Student: What is the target, and where is its binding site?

Tutor: It is a MarR-family DNA-binding transcriptional regulator from Actinomycetes. The site spans several helices and their neighbouring loops, mixing hydrophobic side chains with serines and arginines.

Student: Here is the target sequence: MNEPDEGLGDVLNHITMLLGVVTREYGAPGALSYSRMRLLGTLEEVQPATQHELAQAMLVSDAAVSRMLTALVPEGLVTVEPDPEHARRRLVRLTEKGAAQFHASSTDYATQLEKALTARDFPYERYLRDSIALRDFLATAAGRG

And the starting design, a 75-residue minibinder: GLTLEDVESPEFFERVAARLDDGLPSPQDLLEAAFDVARRDAGGDAELDERIEDAYAMQSPMVQQRALLSKLREQ

Co-folded model of the target and the binder:
Amino acid sequence: MNEPDEGLGDVLNHITMLLGVVTREYGAPGALSYSRMRLLGTLEEVQPATQHELAQAMLVSDAAVSRMLTALVPEGLVTVEPDPEHARRRLVRLTEKGAAQFHASSTDYATQLEKALTARDFPYERYLRDSIALRDFLATAAGRG
Amino acid sequence: GLTLEDVESPEFFERVAARLDDGLPSPQDLLEAAFDVARRDAGGDAELDERIEDAYAMQSPMVQQRALLSKLREQ
């Protein structure tokens, strides 16, 4: 039988993989994929942003952001436009359509996850608070301040 | 070559993440290279590409997080 991982890193890896399954298997029809949710959600927090700034915020490569934008721009979910202050810079922004799709998918995902956890008497509020603290600690350690 | 099944596996992640701070290629460089191979193996299949990007978007932050946690333990 499986033994649970005892280290924080191993446990977090398993949690992330399981969340991927939940998103893919139990999301509503038309729900955004995990990678799209990551991009649109990050963009909502950091926009307007260059592709490089978005990649840094997402903790993925510039190439990965470029590939995702190639699909998202024609779908009308984001825009990429010259910076009026610096013509050589291009700024990524979330469109109204992109924001609406992100919020619908995010609400559905969050609802499904919270429902599943509370049905099993999981201490959801404590876990959320501690996870936010961990995120903030790691962000400071990475120099994002 | 590496396929979607390979790069989604916990064994692959552990192998990549175990390469912390000791030279080239870095864990992130190794991750990037492996996913590039998996993308080529997918041959442009939209469903496979989406799953590959999901796996990549999950793993890239975890590789970076593992490296940060490792450095904190070294103090």

How should I read the results?

Tutor: Every structure and binding effect here is computed, not measured in a laboratory.

Student: What happens with glutamine in place of Arg51 and valine in place of Tyr56, in the binder's fourth helix?

Tutor: The variant is far inferior to the start by the score, with no reliable pose. Arg51 sat near the target's like-charged Arg24, while Tyr56 packed against target Val60 and Ala64 and hydrogen-bonded to Ser61. Valine cannot make those bonds, though either mutation could be responsible.

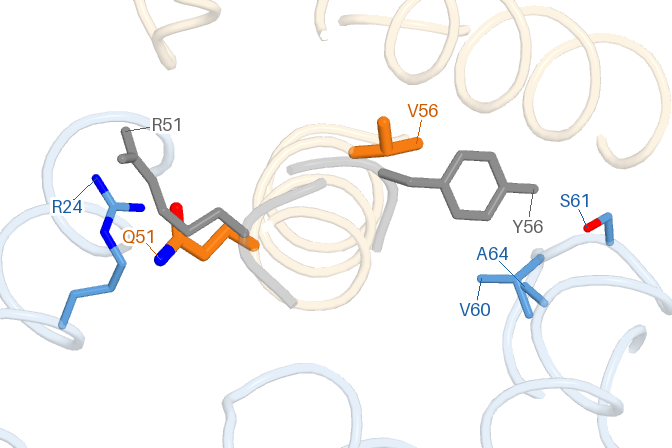
Valine in place of Tyr56 and glutamine in place of Arg51, with old side chains gray, new ones orange, and target Arg24, Val60, Ser61 and Ala64 blue. Only one of the repeated predictions is pictured each time, with dashes for its possible hydrogen bonds; the discussion ignores those that don't recur across predictions.

Student: And leucine in place of Phe13, in the second helix, with aspartate in place of Met58, in the fourth?

Tutor: The modelled interaction gets much weaker, and placement becomes uncertain. Phe13 touched target Asn13; the binder's Met58 lay against target Thr16, Gly20 and Tyr34. Burying a charge there is plausibly costly.

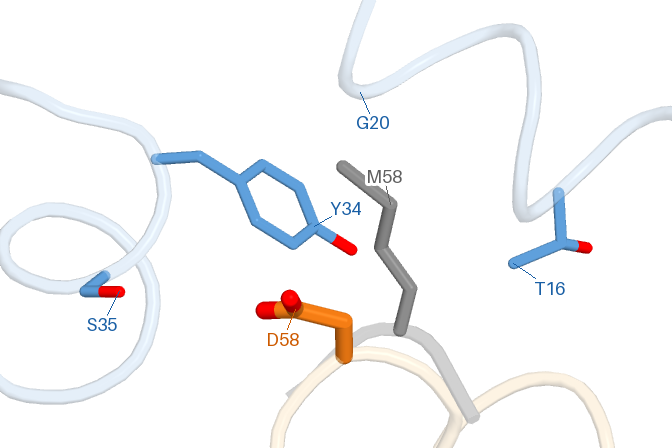
Aspartate in place of Met58, with target Thr16, Gly20 and Tyr34.

Student: What about tyrosine in place of Ala57?

Tutor: The score is essentially unchanged, so the starting design stays. Alanine touched target Tyr34 and Ser35, with a backbone hydrogen bond to Arg38. Tyrosine keeps these, reaches target Met58, Val60, Ala64 and Met68, and bonds to Ala64's backbone. More contact does not guarantee improvement.

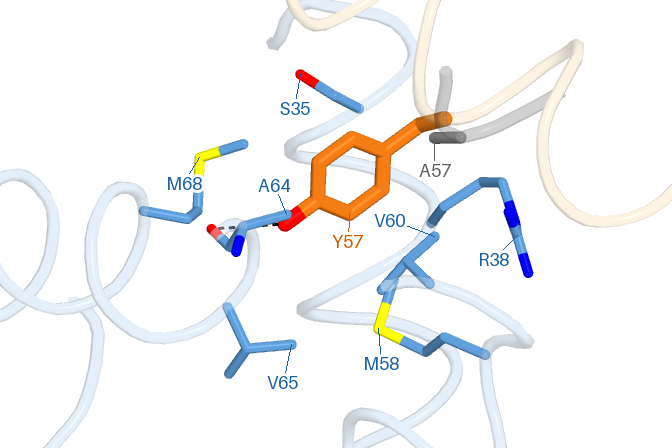
Tyrosine in place of Ala57, with target Ser35, Met58, Ala64 and Met68.

Student: Suppose tyrosine in place of Ala57 comes with isoleucine in place of Met58?

Tutor: That is expected to enhance affinity, and becomes the best design so far. Tyr57 sits much as before, minus its contact with target Tyr34. Ile58 keeps target Thr16 and Tyr34, exchanging Gly20 for Met17 and Leu19. Since tyrosine alone was neutral, isoleucine makes the difference here, perhaps because its branched shape fits this hydrophobic patch.

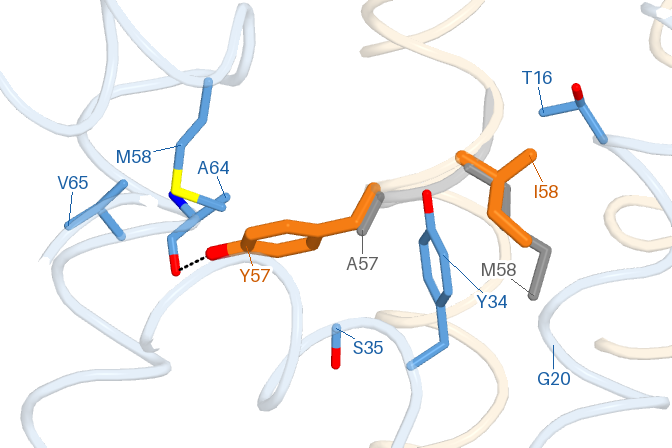
Tyrosine in place of Ala57 and isoleucine in place of Met58, with target Thr16, Tyr34 and Ala64.

Student: Building on that, what about tyrosine in place of both Arg39, in the third helix, and Pro61, in the fourth?

Tutor: This is inferior by the score. Tyr39 still touches target Arg67, without the charge repulsion, but the binder's Glu53 loses its salt bridge to that arginine. Position 61 leaves target Leu59 for Thr16. These losses may outweigh the contacts gained.

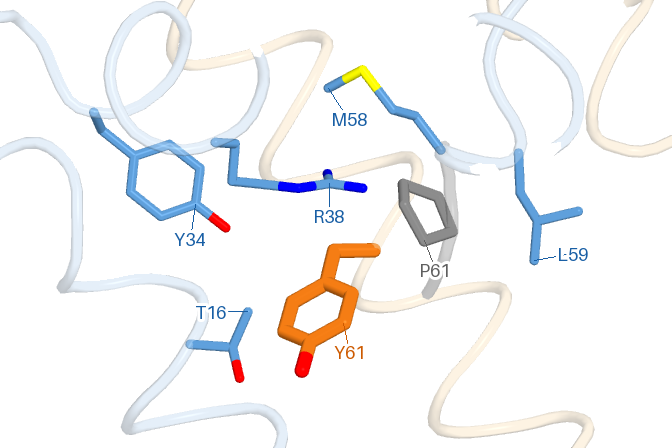
Tyrosine in place of Pro61, with target Thr16 and Leu59.

Student: And glutamine in place of Tyr57 with leucine in place of Ser60?

Tutor: Predicted affinity falls sharply. Glutamine hydrogen-bonds to target Arg38 but gives up Met58, Ala64 and Met68. Leucine still touches target Val60 but loses serine's hydrogen bond to the Leu59 backbone. Since alanine sufficed at 57 earlier, I suspect the lost serine bond matters.

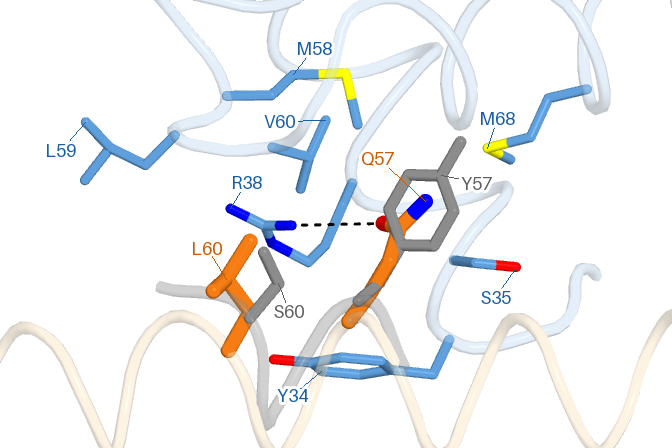
Glutamine in place of Tyr57 and leucine in place of Ser60, with target Arg38, Leu59 and Val60.

Student: How about aspartate in place of Tyr57 and phenylalanine in place of Pro61?

Tutor: The variant is far inferior by the score, and no dependable pose emerges. Aspartate would bring charge toward the target methionines that tyrosine contacted, and phenylalanine may crowd the spot where proline met target Leu59.

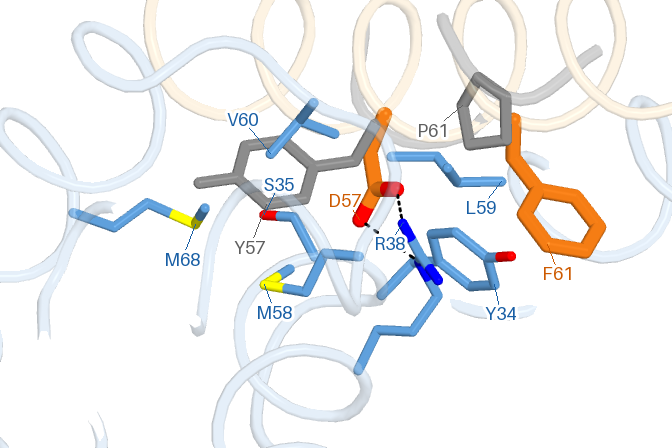
Aspartate in place of Tyr57 and phenylalanine in place of Pro61, with target Met58, Leu59 and Met68.

Student: What does tryptophan in place of Tyr56 do?

Tutor: It is expected to reduce affinity greatly, leaving the placement unresolved. Tyrosine fitted against target Val60 and Ala64 and bonded to Ser61's backbone. Tryptophan is larger and lacks the hydroxyl, so aromatic character alone seems insufficient.

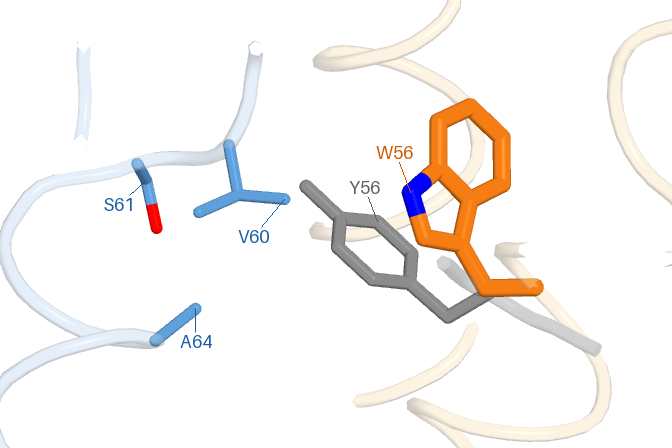
Tryptophan in place of Tyr56, with target Val60, Ser61 and Ala64.

Student: And threonine in place of Glu32, in the third helix, with leucine in place of Met62?

Tutor: The modelled interaction gets weaker. Glu32 only grazed target Ser61, and threonine makes no lasting contact. Leucine keeps target Asn13 but loses Thr16, so methionine's longer reach may be useful.

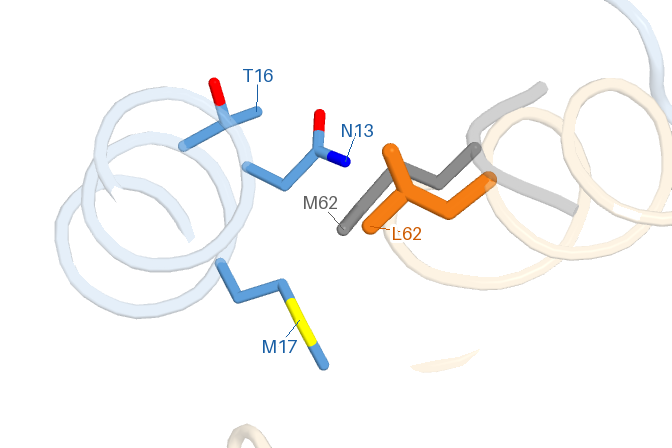
Leucine in place of Met62, with target Asn13, Thr16 and Met17.

Student: What about valine in place of Glu8, in the first helix, and glutamate in place of Asp54?

Tutor: By the score, that is greatly inferior. Valine removes Glu8's salt bridge to target Arg24. Glu54 keeps its own bridge to Arg24 but loses aspartate's packing with target Tyr34 and hydrogen bonds to Ser35. Length may matter as well as charge, though both mutations could contribute.

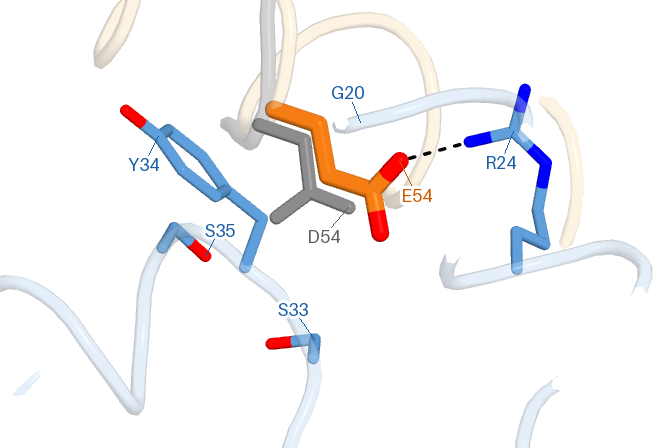
Glutamate in place of Asp54, with target Arg24, Tyr34 and Ser35.

Student: And methionine in place of Glu32 with phenylalanine in place of Gln59?

Tutor: The modelled interaction weakens markedly. Met32 rests against target Ser61, which glutamate only brushed, and Phe59 touches target Met17 as glutamine did. The contacts do not explain the drop.

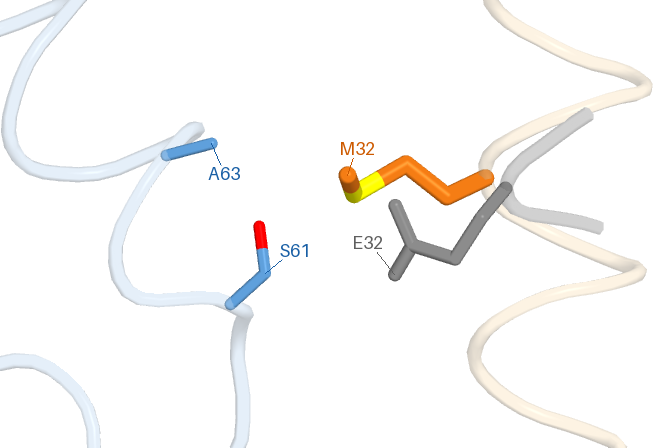
Methionine in place of Glu32, with target Ser61 and Ala63.

Student: What happens with alanine in place of Pro61?

Tutor: This mutation is expected to reduce affinity. Alanine loses target Leu59 and only skims Thr16, Tyr34 and Arg38. The binder's Gln59 and Ser60 lose packing too, despite gains elsewhere. Proline's rigid ring may both fill this spot and position its neighbours.

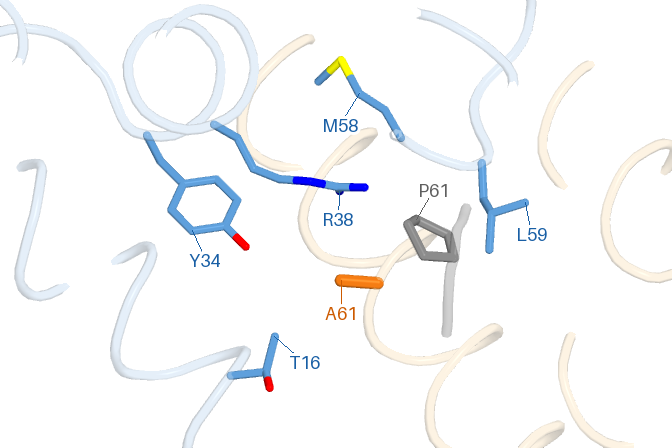
Alanine in place of Pro61, with target Thr16, Tyr34, Arg38 and Leu59.

Student: How about glutamine in place of Glu50 and glutamate in place of Asp54?

Tutor: It is far inferior by the score, without a trustworthy pose. Glu50 lay against target Ser33, beside Asp54's partners Tyr34 and Ser35. Both variants carrying Glu54 fare badly, which suggests the longer acid fits poorly, although neither isolates it.

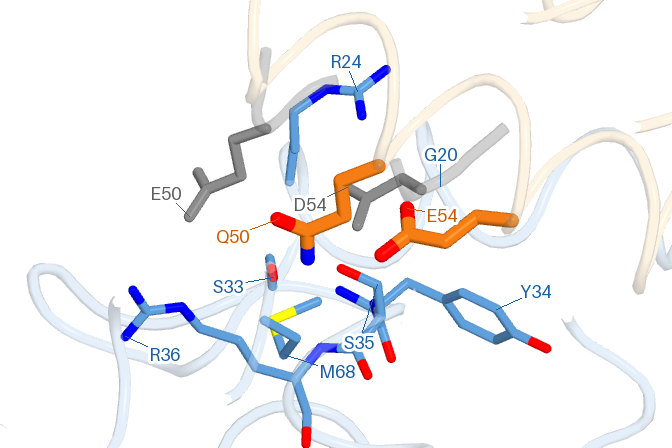
Glutamate in place of Asp54 and glutamine in place of Glu50, overlaid on the earlier pose, with target Arg24, Ser33 and Ser35.

Student: And alanine in place of Arg39 with histidine in place of Asp54?

Tutor: The modelled interaction gets far weaker, and the binder has no convincing position. Alanine would remove both repulsion and packing with target Arg67. Histidine lacks the negative charge that paired with target Arg24, a plausible cause.

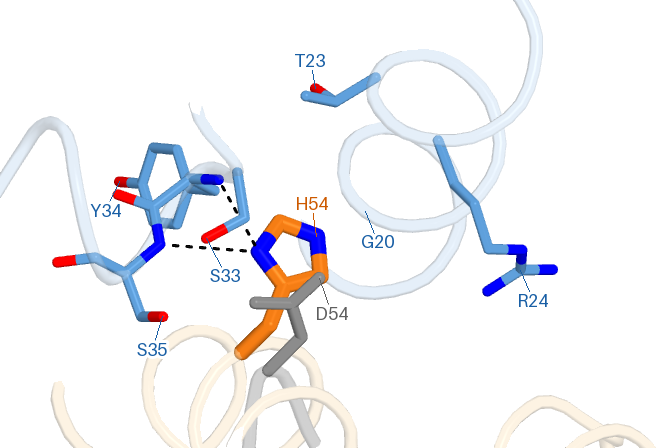
Histidine in place of Asp54, with target Arg24, Tyr34 and Ser35.

Student: What about phenylalanine in place of Arg51?

Tutor: Expect a large reduction in affinity; the pose is no longer credible. Despite their shared charge, Arg51 packed against target Arg24. Arginines can stack, and a hydrophobic ring may suit these polar surroundings poorly.

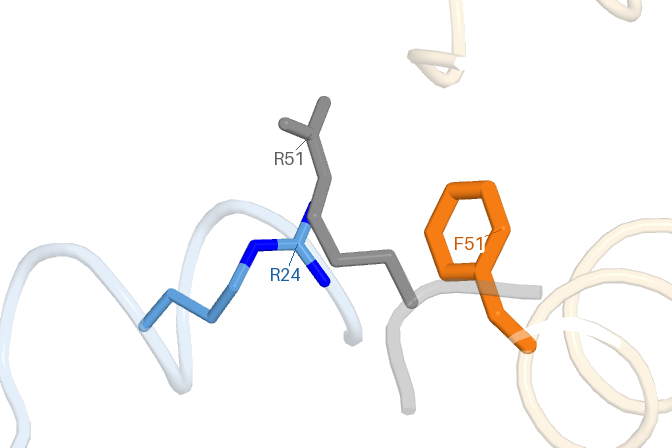
Phenylalanine in place of Arg51, overlaid on the earlier pose, with target Arg24.

Student: And serine in place of Ala18, in the second helix, with alanine in place of Pro27, in the third?

Tutor: The variant is superior by the score and becomes the best design so far. Neither position contacts the target steadily, before or after, though the binder's Asp54 now touches target Gly20. The effect may be indirect, through the binder's fold.

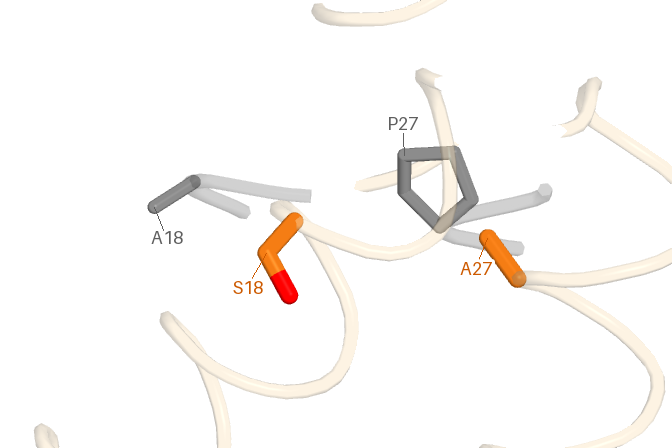
Serine in place of Ala18 and alanine in place of Pro27, with no target residue nearby.

Student: What about alanine in place of Ser26, in the third helix?

Tutor: The modelled interaction gets stronger, so this is carried forward too. Neither side chain holds a target contact, and Asp54's contact with target Gly20 disappears, so the interface offers no explanation. Alanine's preference for helices might help.

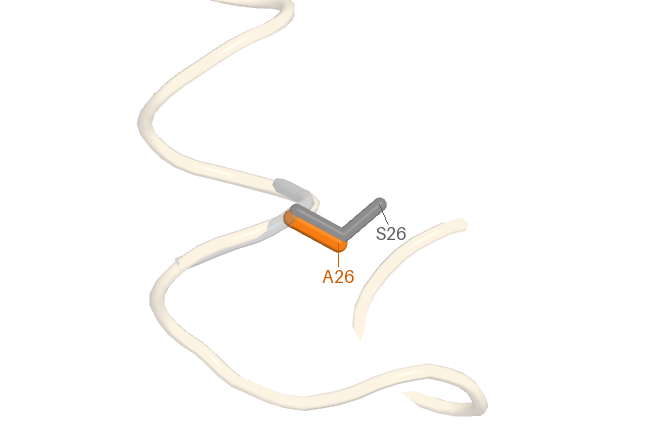
Alanine in place of Ser26, with the old binder overlaid on the new pose and no target residue nearby.

Student: Which design is best overall?

Tutor: That last one, carrying Ser18, Ala26, Ala27, Tyr57 and Ile58. It is far superior to the start by the score, and its interface is confidently predicted.

The final sequence: GLTLEDVESPEFFERVASRLDDGLPAAQDLLEAAFDVARRDAGGDAELDERIEDAYYIQSPMVQQRALLSKLREQ

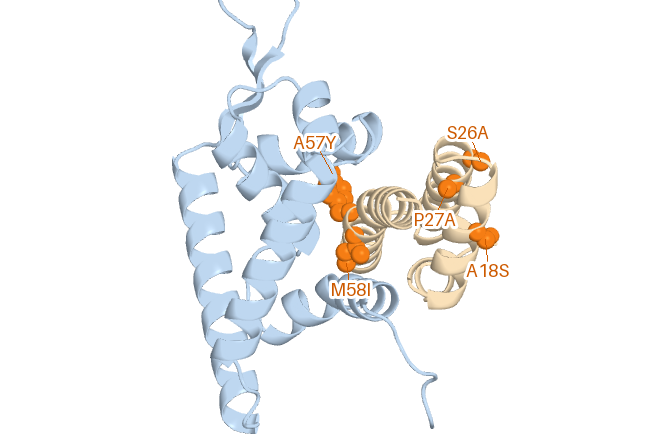
The final complex, with the target pale blue, the binder pale orange and mutated side chains as orange spheres.

Student: So what does this target want from a binder?

Tutor: The predictions favor an interface carried by the binder's fourth helix. It offers a short acid at 54 for target Arg24 and Ser35, tyrosine at 56 and serine at 60 to hydrogen-bond with the target's Leu59–Ser61 loop, and proline at 61 against Leu59. Isoleucine at 58, alongside Tyr57, meets the hydrophobic patch around target Met17, Leu19 and Tyr34, with Met62 reaching Thr16. Away from the interface, they favor Ser18, Ala26 and Ala27.

They argue against tryptophan at 56, phenylalanine at 51 and alanine at 61. More tentatively, since those mutations came in pairs, they disfavor charge at 57 or 58, rings larger than proline at 61, and replacing Asp54 or Ser60.